# Mutating a minibinder against a Knr4/Smi1-like protein

The target is a Knr4/Smi1-like domain-containing protein from Bacillales.

Target sequence: MFEFLGQALNKMYDDKKKLKTNTVLYGYLDEGRWHTHLQPPLPNEDIIRFEEESKREFPAEYKEFLSFNNGCYLFDILRIAGKDADTYKGLSIEEEGHLAFDLNTMDNLYRNKRTPTTHFIFADSLVKNAYYVIDSEMRILEIDVRTKKVINSYVDLKSFLNEILIEGKRNINDGIYYEFK

Starting binder sequence: SEEKKRLAEKLIDAILELLEIGGMSRRTKFDLMNFLSRLQRVKDPSEELLRAVEKAIERARREIRERQ

Predicted structure:
């Protein structure tokens, strides 16, 4: 279901690098930074354990995403969380710097006491100053970090990712790179 | 060791405080968020990780002072 993401990224970039961790880096910027990186699949047994250790039910679409990619970082505009590594022993500095951002850390950063328990926080954007949830209707909501208001909604994760791909392609074609100014 | 665990907990608290205050660059904020993720998940952080976290915290504090 999510093969289209890697297929699209392969067509958008001339430079890519696969790390020994199987993370794929796209679009080198500078100082070891890459515009996009895509994590390898998380095995089903590890998805089950991750869900149990998180003490939360994961939406089915998020678990399906993890089975293709244990998180990603897209075009400096979107970060989708996954399961961080249990150990960094034996990893290079480059490998350590391109692991998945932890889902539970992201939830702790954005959740407050008014956040519905049915909101599953799974992604963010520093450029857009927003975080993203899967709600009880399986929609993707874009929520402003400062106001906590819903800015946009998408019918599902696939639709959301397609919109991000359109925006990322446009930015590349227009030479727009944020680089965390 | 027990000393490293206490340092890691202190560093986690410092990162959370800085992220709440804000006023740092996006690059520094991104780095602090990633370090937070690593510190909360790794049972026995290396000395290299702890030193890198301390440097990022100092960079954040400097950026906040210079923007105030």

Nothing here is measured in an assay: all structures and effects on binding are a model's predictions.

1. The first mutation is M33->Q, in the binder's second helix, where methionine rests against target F101, L109 and L126. With M33->Q, predicted binding weakens, so the starting design is kept. The model cannot place the variant reliably. A polar amide is probably a poor partner for these hydrophobic side chains.

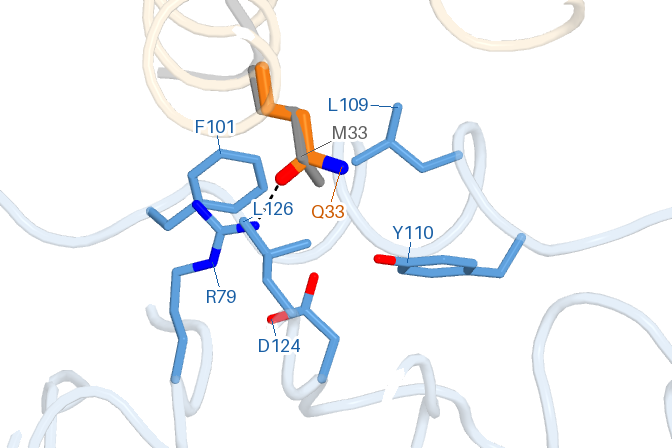
M33->Q near target F101, L109 and L126, with the old side chain gray, the new one orange and target residues blue. Only one of the repeated predictions is pictured each time, with dashes for its possible hydrogen bonds; only those that persist from model to model count as bonds in the text.

2. This step combines R26->K, R27->Y and L36->F in helix 2. Binder R26 touches target V127 and F180, R27 lies against the target's similarly charged R33, and L36 meets target T105 and L109. Introducing the trio is expected to lower binding, and it is dropped. No dependable bound structure emerges, and the loss cannot be assigned to any one mutation.

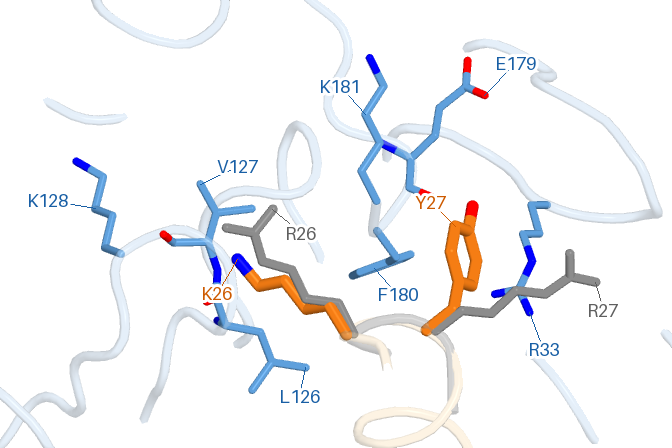
R27->Y and R26->K, overlaid on the earlier pose, near target R33, V127 and F180.

3. Next, K29->Q replaces a helix 2 lysine that leans on target L126. Modelled binding is essentially unaffected, and the starting design stays. Glutamine keeps the L126 contact, although binder F30, N34 and S37 lose contacts with target Y73, R79 and F101, respectively. The positive charge at position 29 appears dispensable.

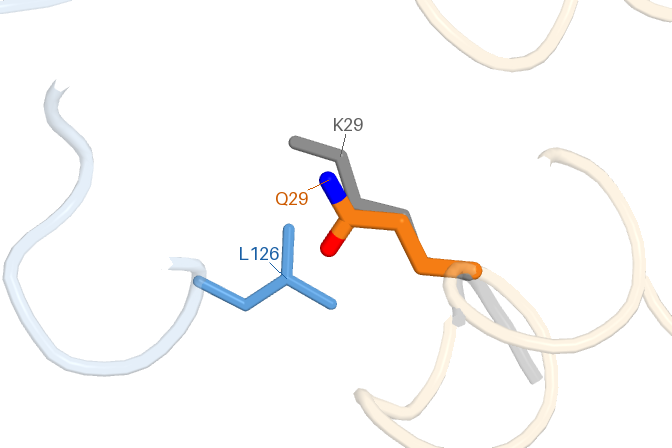
K29->Q beside target L126.

4. L36->K changes the helix 2 leucine that sits against target T105 and L109. The prediction is a large regression from the best design so far, so leucine stays. The model finds no convincing placement for the variant. Lysine would likely have to shed water from its charged tip beside a hydrophobic surface, which is costly.

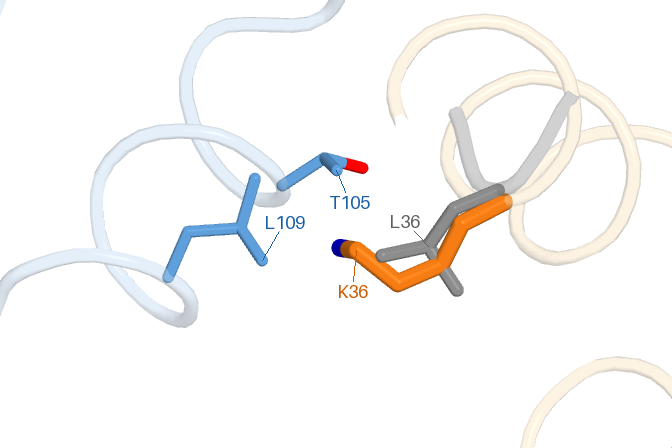
L36->K, overlaid on the earlier pose, beside target T105 and L109.

5. N34->R replaces a helix 2 asparagine that hydrogen-bonds to target R79. Carrying N34->R, the binder is predicted to bind far more strongly, and it becomes the best design so far. The arginine only grazes target E96, G97 and F101. Elsewhere, binder R26 gains a hydrogen bond to the target's E179 backbone, and R41 a salt bridge to target D84. Binder S37 leaves target F101 and takes over from Q40 in hydrogen-bonding to target T105. A positive charge near E96 may help, but the arginine's own contacts do not explain so large a gain.

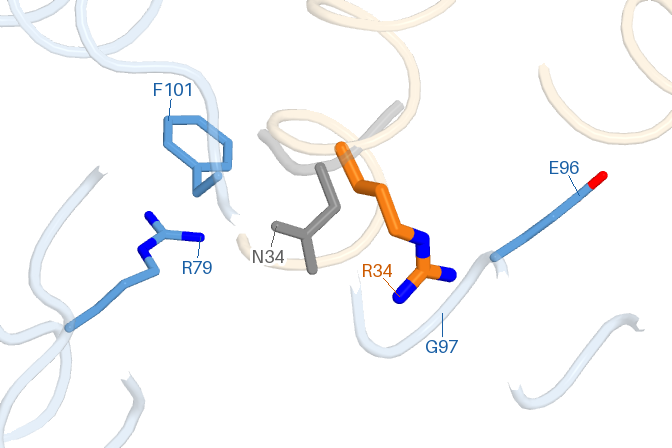
N34->R among target R79, E96, G97 and F101.

6. R41->S removes a helix 2 arginine that forms salt bridges with target D84 and D102 and hydrogen-bonds to the backbone of target D84 and A85. When introduced into this binder, R41->S impairs predicted binding and is set aside. Serine makes no lasting contact and the binder shifts, separating M33 from target L109 and breaking the S37 bond to target T105. The long, positive side chain probably anchors this end of the helix to an acidic patch.

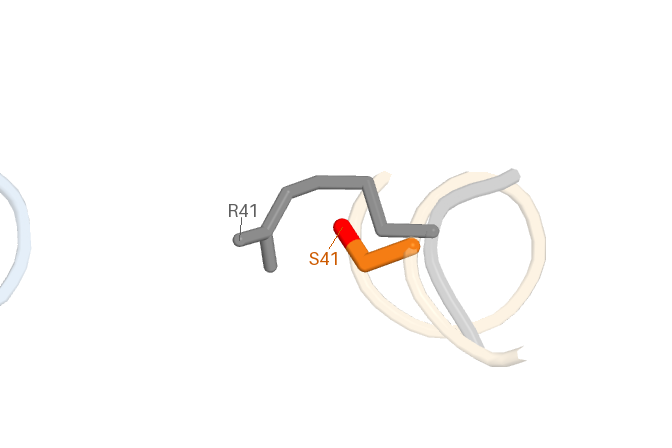
R41->S, with the earlier binder overlaid on the variant's pose.

7. R38->Y alters a helix 2 arginine that lies against target Y88 and pairs with target E96. With R38->Y, computed binding weakens sharply, and arginine is retained. The binder docks differently, with the tyrosine against target L109. Losing the charge pairing may destabilize the earlier arrangement, or the rigid ring may fit it poorly.

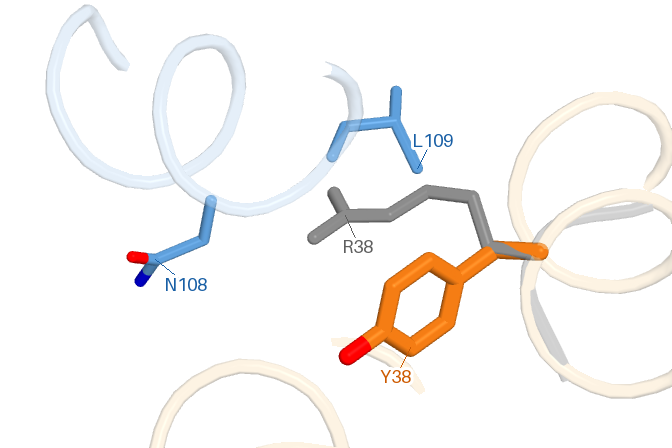
R38->Y near target N108 and L109, with the earlier binder overlaid on the variant's pose.

8. R27->W, M33->E and R34->H arrive together in helix 2. Binder R27 pairs with target E31 and contacts F180, M33 rests on target F101, L109 and L126, and R34 brushes the region around target E96. Introducing these mutations is predicted to lower binding greatly, and none is kept. The bound arrangement is uncertain. Glutamate on a hydrophobic patch is a plausible cause, echoing step 1, but the two lost arginines may also matter.

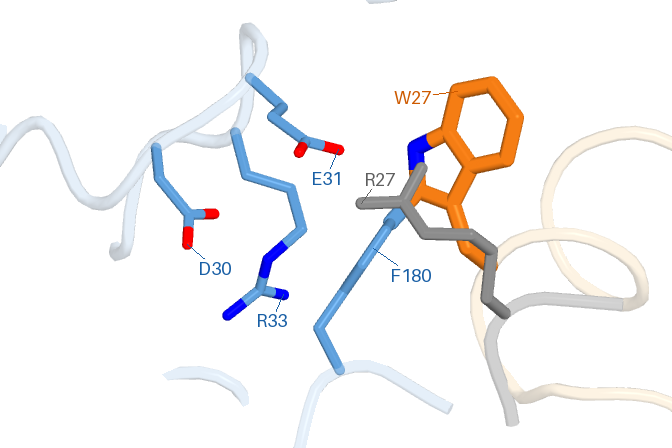
R27->W near target D30, E31, R33 and F180.

9. S37->T adds a methyl group to a helix 2 serine that touches and hydrogen-bonds to target T105. Predicted binding suffers, so serine stays. Threonine preserves the hydrogen bond and reaches target D102, while binder R41 no longer lies against D102. The extra bulk may crowd that neighbouring arginine.

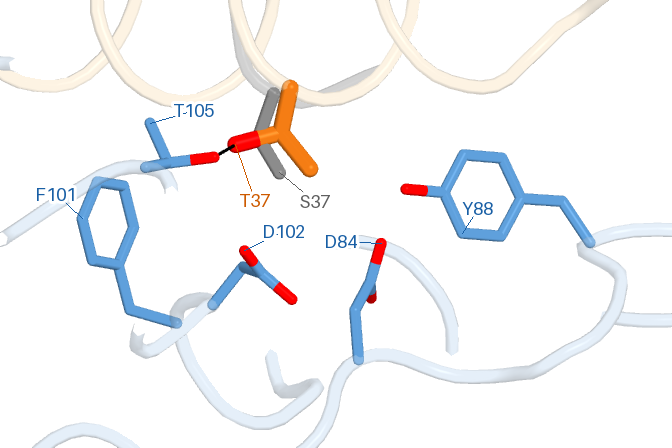
S37->T near target F101, D102 and T105.

10. This step makes F30->I, S37->H and R41->H in helix 2. Binder F30 nestles among target Y73, R79, L126 and F180, S37 bonds to target T105, and R41 pairs with target D84 and D102. Carrying all three, the binder is expected to be much weaker than the best design so far, which stands. The model yields no trustworthy pose. A lost aromatic ring, added bulk and a lost charge could each contribute.

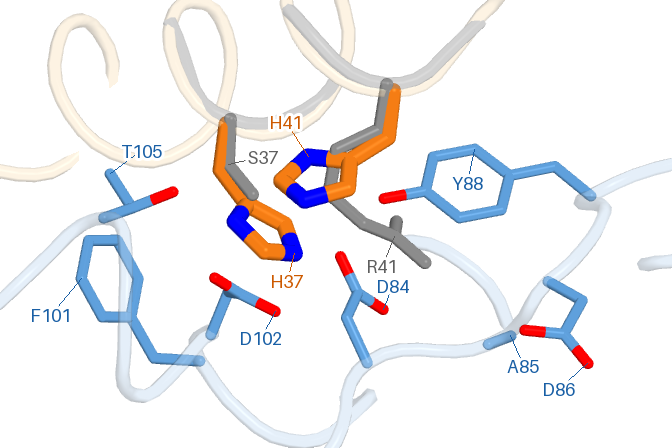
R41->H and S37->H, overlaid on the earlier pose, near target D84, D102 and T105.

11. S37->H now comes alone, again replacing the serine bonded to target T105. In this binder, it severely impairs modelled binding and is discarded. The binder adopts another pose, in which histidine has no stable partner. Together with the threonine result, this suggests that position 37 has little spare room.

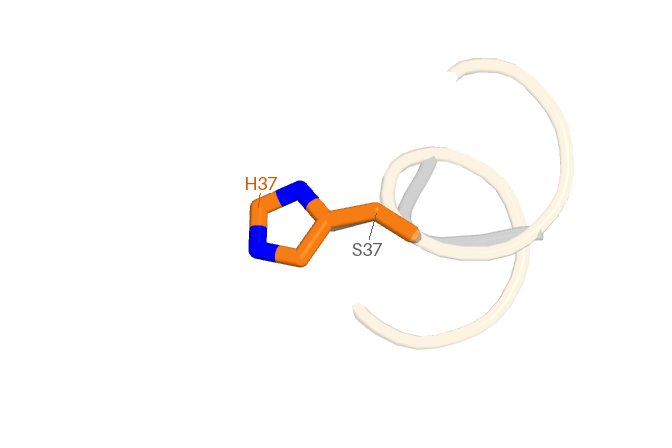
S37->H, with the earlier binder overlaid on the variant's pose.

12. K29->I and F30->Y in helix 2 are joined by R51->E in helix 3. Binder K29 touches target L126, F30 meets target Y73, R79, L126 and F180, and R51 has no consistent contact. With these mutations, predicted binding improves greatly, and all three are carried forward. I29 and Y30 keep their predecessors' partners, and E51 stays off the interface. Helix 1 now brings I12, I15 and L16 against target L109, while binder M33, S37 and R41 each give up a contact, with target L126, T105 and D84, respectively. Broader hydrophobic burial may explain the gain, but no single mutation can be credited.

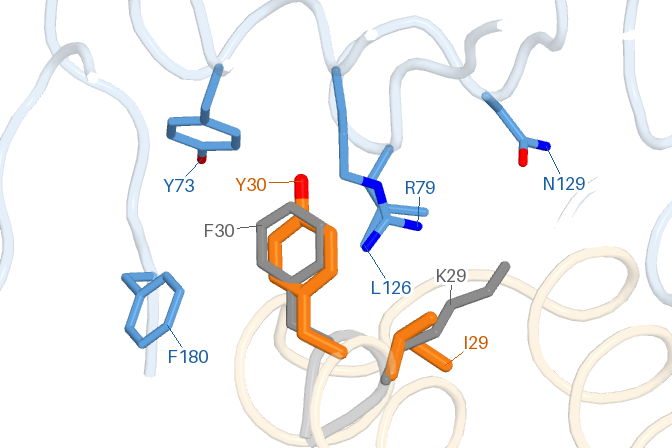
F30->Y and K29->I near target Y73, R79, L126 and F180.

13. R26->S shortens an arginine at the start of helix 2. That residue now pairs with target D76, hydrogen-bonds to target Y73 and the backbone from Y178 to F180, and lies along target L126, V127 and F180. Introducing R26->S is expected to lower binding steeply, so arginine remains. Serine holds no steady contact, and binder S25 and R27 lose their hold on target K181 and F180, respectively. R26 probably fastens the target's C-terminal tail against the binder.

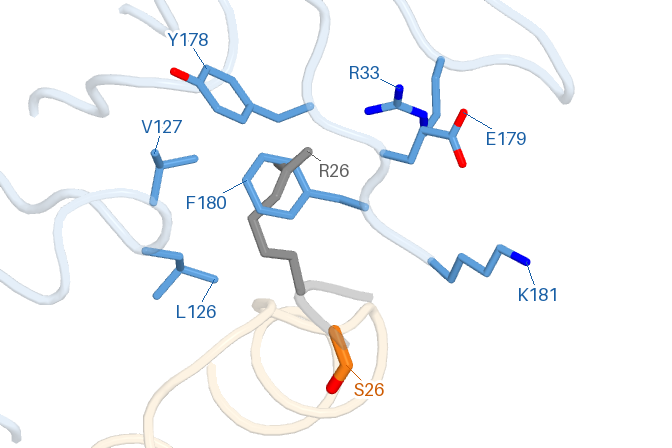
R26->S near target L126, V127 and Y178 to K181.

14. R26->Y replaces the same arginine, with its links to target Y73, D76 and the tail. Computed binding suffers, though less than with serine, and the mutation is dropped. Tyrosine still touches target L126, V127 and F180 but lacks the salt bridge and hydrogen bonds, and binder R27 loses its backbone bond to F180. A large ring seems to supply only the nonpolar part of arginine's role.

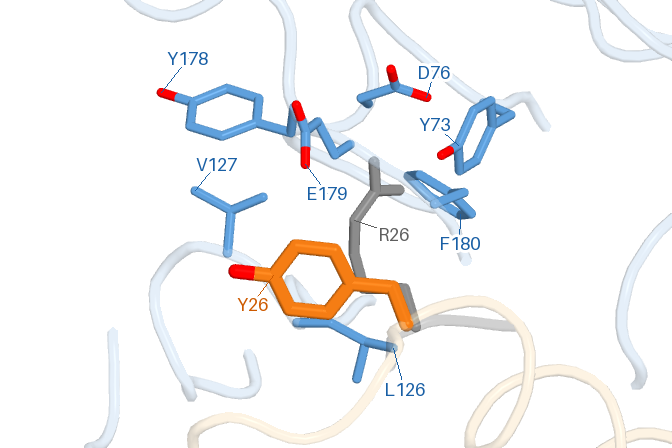
R26->Y among target D76, L126, V127 and F180.

15. L16->Y in helix 1 accompanies R34->F and R41->S in helix 2. Binder L16 touches target L109, R34 now forms a salt bridge with target E96, and R41 engages target D84, A85, D86 and Y88. The prediction is a large regression from the best design so far, which is retained. Y16 touches L109 and bonds to its backbone, F34 only skims target F101, and S41 hydrogen-bonds to D84. Binder I12, L19 and S25 also lose contacts. Removing two salt bridges is a likely cause, consistent with step 6, though the mutations' effects cannot be separated here.

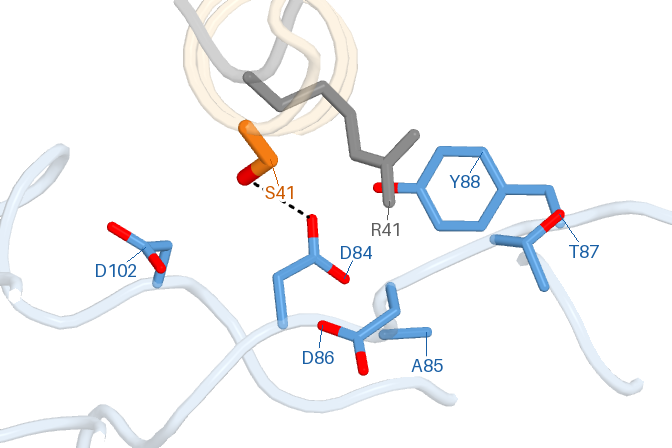
R41->S near target D84 to Y88 and D102.

The best design overall comes from step 12. It carries K29->I, F30->Y, N34->R and R51->E, has a confidently modelled interface, and is predicted to bind far better than the start.

Final binder sequence: SEEKKRLAEKLIDAILELLEIGGMSRRTIYDLMRFLSRLQRVKDPSEELLEAVEKAIERARREIRERQ

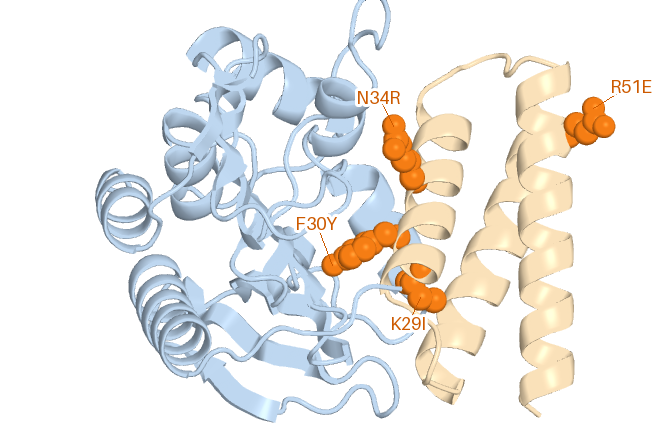
The final complex, with the target pale blue, the binder pale orange and side chains that differ from the start as orange spheres.

The predictions favor an interface built on binder helix 2, with a hydrophobic centre. Binder M33 and L36, joined by I12, I15 and L16 from helix 1, cover the area around target L109, while I29 and aromatic Y30 meet target L126. Position 29 also tolerates glutamine, and the benefit of I29, Y30 and E51 is seen only as a set. Position 37, facing target T105, does best with a small serine.

Around that centre, the predictions favor binder arginines: R26 for target D76 and the tail, R34 near target E96, R38 against target Y88, and R41 for the target's D84 loop. They argue against replacing these arginines, putting a polar side chain at position 33 or a charge at 36, and adding bulk at 37.